Student: What are we starting from?

Tutor: A 92-residue minibinder against a bacterial beta-hydroxyacyl-ACP dehydratase. All structures and changes in binding here come from computation, with no measurement to confirm them.

Student: The target sequence is: MDNDIRNEFEKGTAKPYNILPHSFPFVMLDKVLDVEKGRRGKGEKLVTCDDYPGRGDMFPQVLLLEASAQLSGIVSGREEGGYLAGMKNIHFEKNVMPGDVVEFESVMQGVFGGMYIFRVSARVGNETVMKGDIYLALA

The starting binder is: EEFVNFLLGHPHLEGFTKAQLYKALEIYYELVQEVTGSPDLEAFERQRDRIVDRLARRFAREAGPSPEQSRRFKKFLRKAFRLILRFALENQ

Predicted complex (target, then binder):
Amino acid sequence: MDNDIRNEFEKGTAKPYNILPHSFPFVMLDKVLDVEKGRRGKGEKLVTCDDYPGRGDMFPQVLLLEASAQLSGIVSGREEGGYLAGMKNIHFEKNVMPGDVVEFESVMQGVFGGMYIFRVSARVGNETVMKGDIYLALA
Amino acid sequence: EEFVNFLLGHPHLEGFTKAQLYKALEIYYELVQEVTGSPDLEAFERQRDRIVDRLARRFAREAGPSPEQSRRFKKFLRKAFRLILRFALENQ
């Protein structure tokens, strides 16, 4: 038996790309780390020029939100599809460029009125590039 | 096997190119932002069909969908609009 840390992490993280509901071209996260379902999780993305077609040299801010929603869905432990139904206090602090490694964090805040609430952030190194709250309508 | 079915994996958007999906995502998140930031949600609800038509025409203009893809995106927008409005009303 292989005692590699990746193999021990495989139950919740080593295959994040294969457990999201759509094909790999649409998965925004390279890794999912430290997932505590119902509580919190982290994700990571190395941004490359191939991640978005011909949009200039800046990584689109909407893709930071999509990555955060995908991470939050994993954190929720829900396997059904859903919608990002709301945003609150979303701030984009800095541009993200090809070559950046973006670390995402999602902390589940609660469930109110059928909506799952997550505090999300994205960082490059020690610098916050995006933060705020998102609300997911999960089936 | 099935985890989260967000915008990029939504059935109404099946078969869209990557460029079409990115435009759809841009339009969708702008809609979420506008509705959840609006001081007058009743006015938004009254204008639902006009707003959906406008956004569908923007998608057609900017992403070059087939007529069938345009119809599916419009149906998706109509459904999503209702969910976003419900969230905004419940959190006023």
């Amino acid at each position: 038996m292989d005692n590699d840390i990746r193999n021990e992490f495989e139950k919740g993280t080593a295959k994040p790309y294969n457990i999201l509901p759509h094909s790999f071209p649409f998965v925004m996260l390279d890794k999912v780390l430290d997932v505590e379902k119902g509580r919190r999780g982290k994700g990571e993305k190395l941004v490359t020029c191939d991640d978005y077609p011909g949009r200039g040299d800046m990584f689109p801010q909407v893709l930071l939100l999509e990555a955060s929603a995908q991470l939050s869905g994993i954190v929720s432990g829900r396997e059904e599809g859903g919608y990002l139904a709301g945003m609150k206090n979303i701030h984009f602090e800095k541009n993200v460029m090809p070559g950046d490694v973006v670390e995402f964090e999602s902390v589940m805040q609660g469930v109110f009125g059928g909506m799952y609430i997550f505090r999300v952030s994205a960082r490059v190194g020690n610098e916050t590039v995006m933060k705020g709250d998102i609300y997911l309508a999960l089936a | 096997e099935e985890f989260v079915n967000f915008l990029l994996g939504h059935p109404h958007l099946e078969g869209f190119t990557k460029a079409q999906l990115y435009k759809a995502l841009e339009i969708y998140y702008e809609l979420v932002q506008e509705v959840t930031g609006s001081p007058d949600l009743e006015a938004f609800e009254r204008q639902r069909d006009r707003i959906v038509d406008r956004l569908a025409r923007r998608f057609a203009r900017e992403a070059g969908p087939s007529p069938e893809q345009s119809r599916r995106f419009k149906k998706f927008l109509r459904k999503a609009f209702r969910l976003i409005l419900r969230f905004a009303l419940e959190n006023q």

How does it sit?

Tutor: Its opening loop lays Phe6 against target Ala69, Gln70 and Gly73. Helix 1 brings Tyr28, Tyr29 and Val32 to the target strand running from Tyr83 to Met87, and helix 3 also leans on that strand.

Student: What does the first round, Phe76→Glu in helix 3, do?

Tutor: Predicted binding is unchanged, so the starting design remains the template, the best so far on which each round builds. Phe76 rests on target Tyr83, while glutamate finds no lasting partner. The pose shifts and binder Leu7 reaches Tyr83, perhaps compensating.

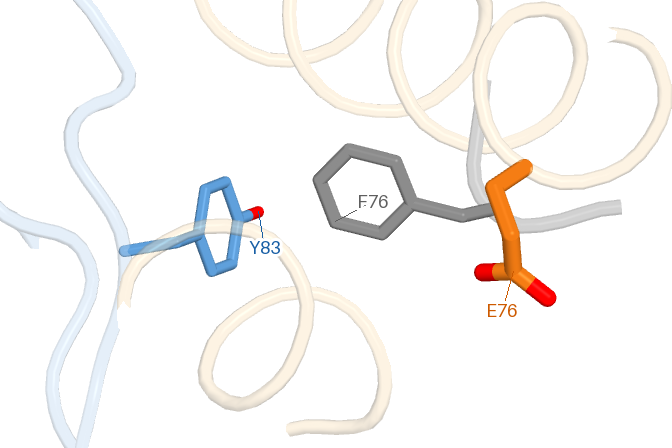
Phe76→Glu beside target Tyr83, with the old side chain gray, the new one orange and target residues blue. These views use one predicted model apiece and draw its polar contacts as dashes; only those that persist from model to model count as bonds in the text.

Student: What about Val32→Phe with Leu83→Thr?

Tutor: The pair scores below the template. Phe32 trades target Leu84 for Ala85, while Thr83 keeps the contact with target Tyr83. Binder Tyr29 loses its hydrogen bond to target Glu66. The bulky ring may displace helix 1, though either replacement could be responsible.

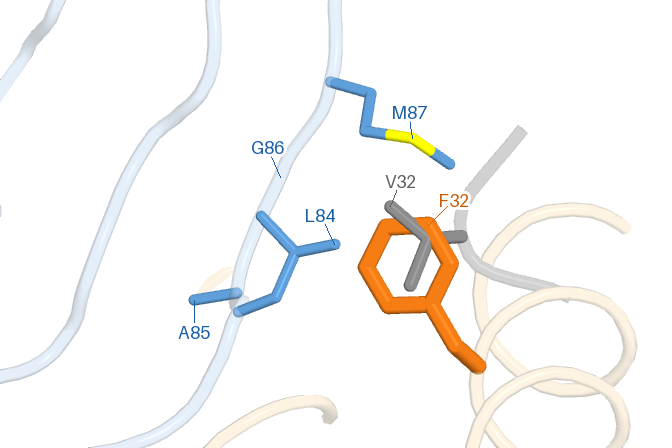
Val32→Phe with target Leu84, Ala85, Gly86 and Met87.

Student: And Asn5→Thr in the opening loop?

Tutor: It scores level with the template. Asparagine only grazes target Gly81 and Gly82; threonine settles against Pro25 instead, with no evident benefit.

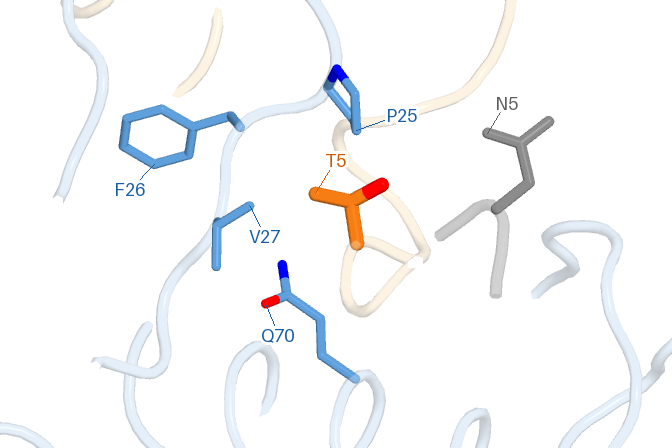
Asn5→Thr near target Pro25 and Gln70, with the old binder laid onto the new pose.

Student: How do Phe6→Gly and Thr36→Gln fare?

Tutor: This design is predicted to bind more tightly and becomes the template. Glycine gives up the ring's broad packing, including target Ala69, Gln70 and Tyr83, and the pose shifts. Thr36 only skims the target strand, whereas the longer glutamine hydrogen-bonds to the Met87 backbone. That bond or a freer loop could explain the gain.

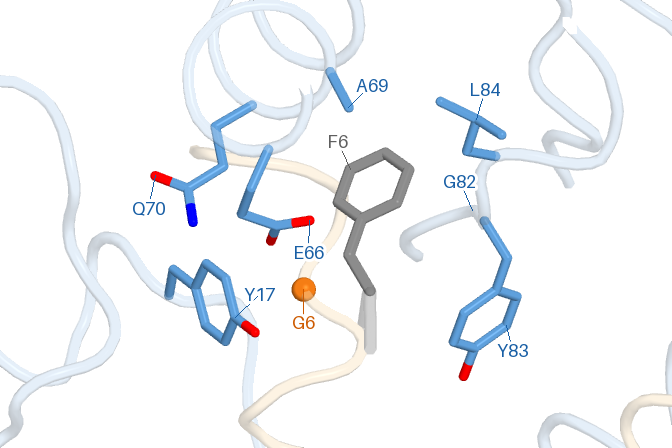
Phe6→Gly with target Ala69, Gln70, Gly82 and Tyr83.

Student: Next, Asn5→Trp with Asn91→Leu?

Tutor: Predicted binding stays about the same, and neither is kept. Unlike the loosely placed asparagine, Trp5 packs against target Leu136 and Leu138 and hydrogen-bonds to the Gly73 backbone. Leu91 keeps target Phe112 but loses Met115, so gains and losses may cancel.

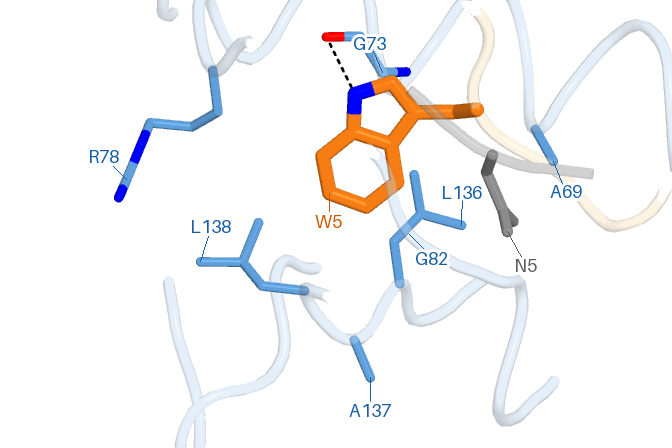
Asn5→Trp with target Gly73, Leu136 and Leu138.

Student: What happens with Tyr22→Leu and Phe76→Arg?

Tutor: They score alongside the template, which stays. Leu22 cannot make tyrosine's hydrogen bond to the backbone of target Asp51, but still covers Pro53 and Leu63 and adds Pro60. Nonpolar packing may suffice here. Neither residue at binder position 76 holds a steady contact.

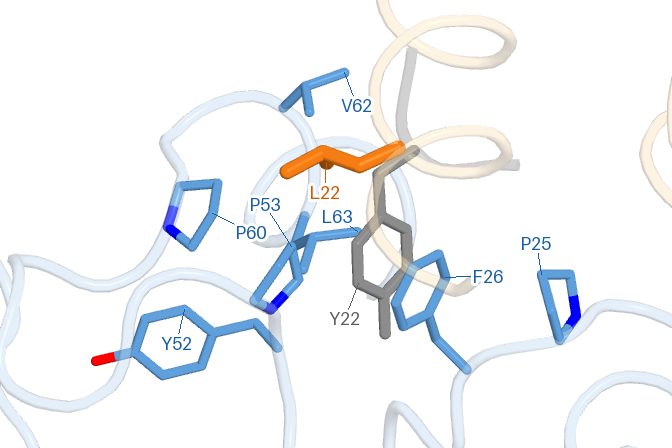
Tyr22→Leu with target Pro53, Pro60 and Leu63.

Student: And Glu1→Lys with Arg86→Trp?

Tutor: Predicted binding is reduced. Lys1 just brushes target Glu79, while Glu1, Arg86 and Trp86 all lack stable partners. The contacts don't explain the drop.

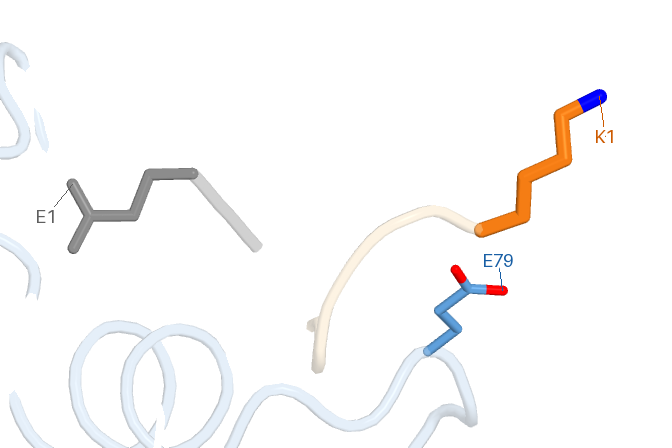
Glu1→Lys near target Glu79, with the old binder laid onto the new pose.

Student: What does Val32→Lys do?

Tutor: It scores far below the template. Valine nestles against target Leu84, Gly86 and Met87; with lysine, the binder cannot be placed reliably at all. A long, charged side chain probably suits this close, largely nonpolar spot poorly.

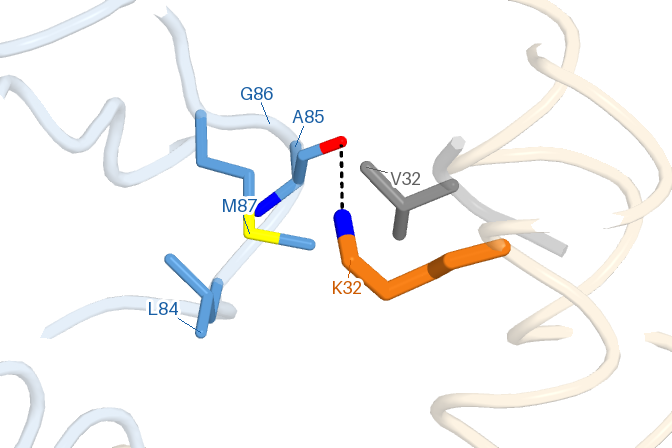
Val32→Lys with target Leu84, Gly86 and Met87.

Student: How about Gly9→Glu and Phe87→Leu?

Tutor: Predicted binding holds steady, and the template stands. Binder position 9 stays clear of the target. Leu87 retains target Met115 but loses Ala85 and Ala137, so the ring's extra reach seems dispensable here.

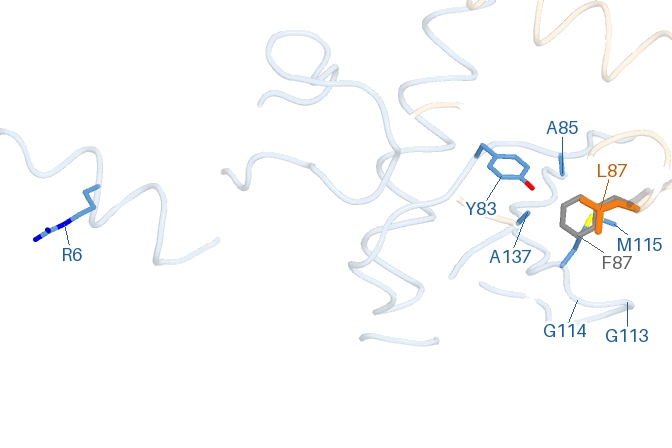
Phe87→Leu with target Ala85, Met115 and Ala137.

Student: What comes of Glu26→Gln, Leu83→Asn, Arg86→Gln and Glu90→Met?

Tutor: Together they score above the template and are all carried forward. Asn83 turns leucine's packing on target Tyr83 into a hydrogen bond. Met90 lies against target Phe112 and Gly113, a better chemical match than glutamate, which hardly reaches Phe112. The glutamines contact little. In the shifted pose, binder Gly6 also forms a backbone hydrogen bond with target Gly82. No single replacement can take the credit.

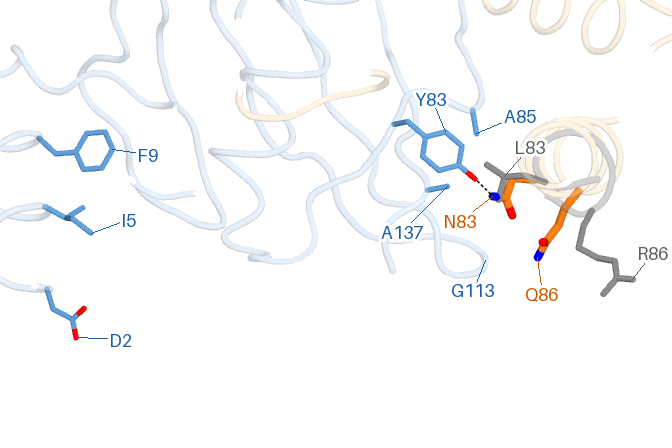
Leu83→Asn and Arg86→Gln with target Tyr83, Gly113 and Ala137.

Student: And Asn5→Phe with Tyr22→Glu?

Tutor: This design is predicted to bind much more weakly. Phe5 exchanges target Leu20 and Gln70 for Arg78 and Leu138. Glu22 loses target Leu63 and puts a charge against Pro53 and Pro60. Since leucine is tolerated at 22, I suspect that charge, though Phe5 may contribute.

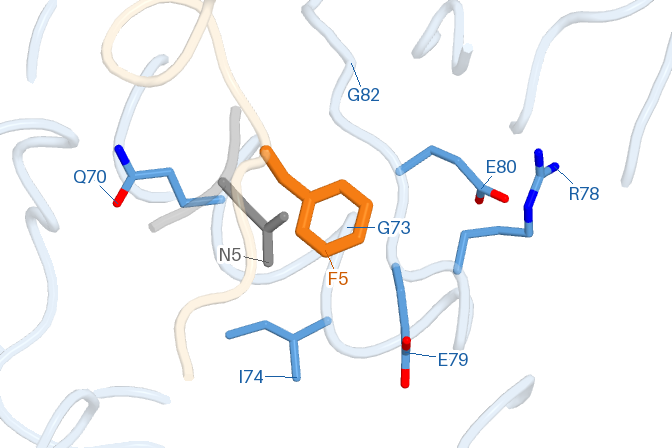
Asn5→Phe with target Gln70, Gly73 and Arg78.

Student: What about Asn5→Trp with Lys79→Glu?

Tutor: Predicted binding is improved, giving a new template. Asn5 touches target Leu20, Gln70 and Gly73. Trp5 spreads across Arg78, Gly81, Gly82, Leu136 and Leu138, with hydrogen bonds to Gln70 and the Gly73 backbone. Binder position 79 only grazes target Tyr83 either way. Tryptophan looks the likelier cause, but it brought no gain with Asn91→Leu on an earlier template, so context seems to matter.

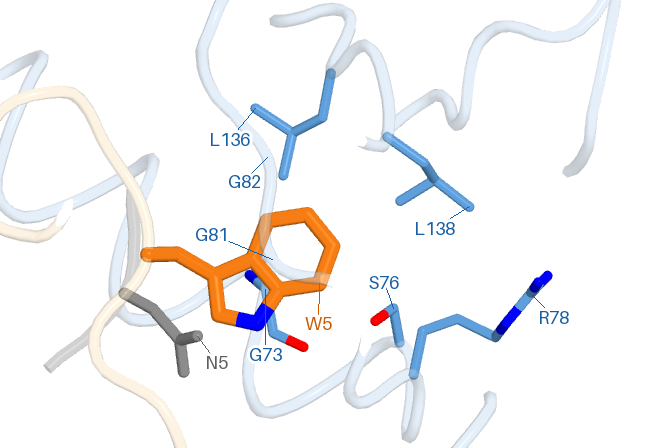
Asn5→Trp with target Gly73, Arg78, Leu136 and Leu138.

Student: How does Phe3→Val do?

Tutor: It scores above the template and is kept. Phe3 by now makes only glancing contact with target Ile74, whereas valine tucks against Glu79 and Gly81. The smaller side chain probably fits this target loop more easily.

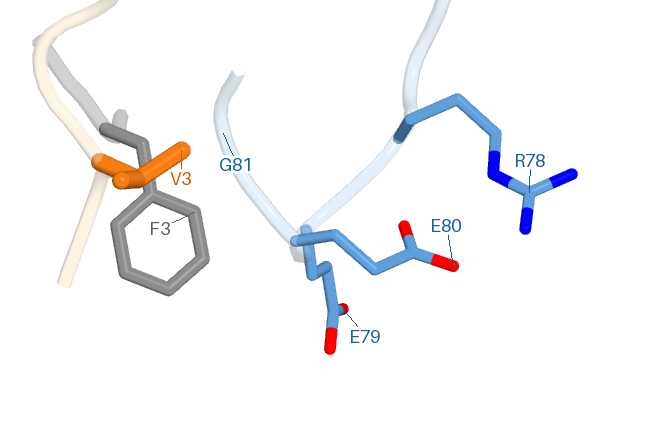
Phe3→Val with target Glu79 and Gly81.

Student: And Tyr28→Asn with Arg82→Pro?

Tutor: Predicted binding is reduced. Tyr28 packs against target Tyr83 and hydrogen-bonds to the Leu84 backbone; the shorter asparagine scarcely reaches Leu84. Binder position 82 makes no lasting contact before or after, but proline could disturb helix 3.

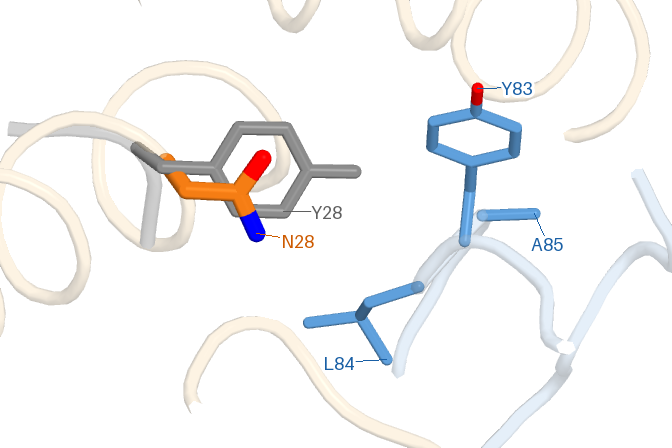
Tyr28→Asn with target Tyr83, Leu84 and Ala85.

Student: What about Leu25→Ile with Tyr28→Asn?

Tutor: That pair scores below the template. Ile25 adds target Val62 and Leu63 to leucine's contact with Glu66, but Asn28 again gives up the ring packing and the hydrogen bond. Proline is evidently not needed for a drop.

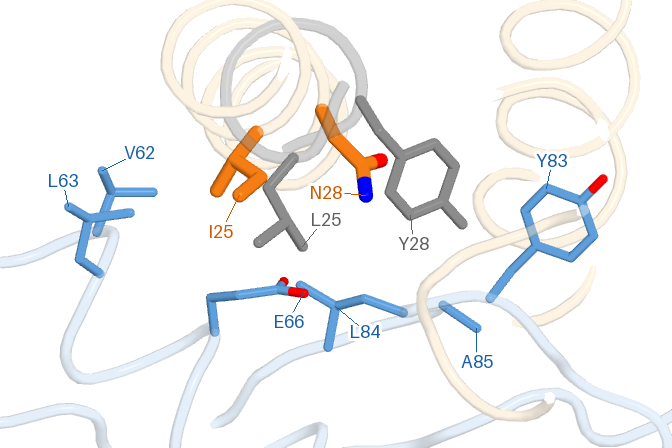
Leu25→Ile and Tyr28→Asn with target Val62, Leu63, Glu66, Tyr83 and Leu84.

Student: And Tyr28→Asn with Val35→Ile?

Tutor: The design is predicted to bind more weakly. Binder position 35 stays off the target. Asn28 does hydrogen-bond to the target Leu84 backbone here, yet still misses Tyr83. All three Asn28 designs lose that packing, along with the bond from binder Trp5 to target Gln70. This suggests the ring matters, although Asn28 never appears alone.

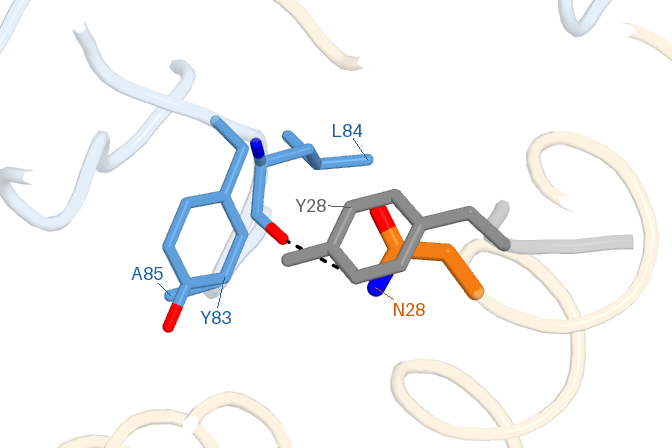
Tyr28→Asn with target Tyr83, Leu84 and Ala85.

Student: Which design is best overall?

Tutor: The template from the Phe3→Val round, which scores far above the start and has a confidently predicted interface. It also carries Asn5→Trp, Phe6→Gly, Glu26→Gln, Thr36→Gln, Lys79→Glu, Leu83→Asn, Arg86→Gln and Glu90→Met.

Its sequence is: EEVVWGLLGHPHLEGFTKAQLYKALQIYYELVQEVQGSPDLEAFERQRDRIVDRLARRFAREAGPSPEQSRRFKKFLREAFRNILQFALMNQ

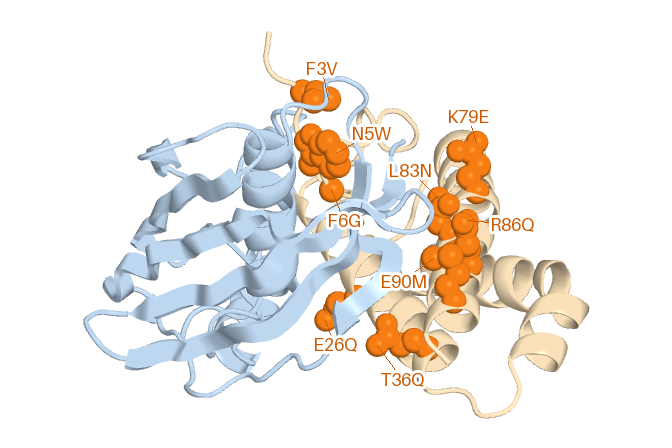
The final complex, with the target pale blue, the binder pale orange and side chains that differ from the start as orange spheres.

Student: So what does this target want from a binder?

Tutor: The predictions favor close cover of the target strand from Tyr83 to Met87: an aromatic ring at binder position 28, a compact nonpolar residue at 32, and hydrogen-bonding Gln36 and Asn83. Binder Tyr29 bonds to target Glu66, and an uncharged residue at 22 covers target Pro53, Pro60 and Leu63.

In the binder's loop, they favor valine at 3, tryptophan at 5 reaching target Leu136 and Leu138, and glycine at 6 beside target Gly82. Binder Met90 suits target Phe112. Apart from Val3, these gains come in combinations, so individual credit is uncertain.

The clearest thing to avoid is lysine at binder position 32. Asparagine at 28 also appears unfavorable, as do, less certainly, glutamate at 22 and phenylalanine at 32.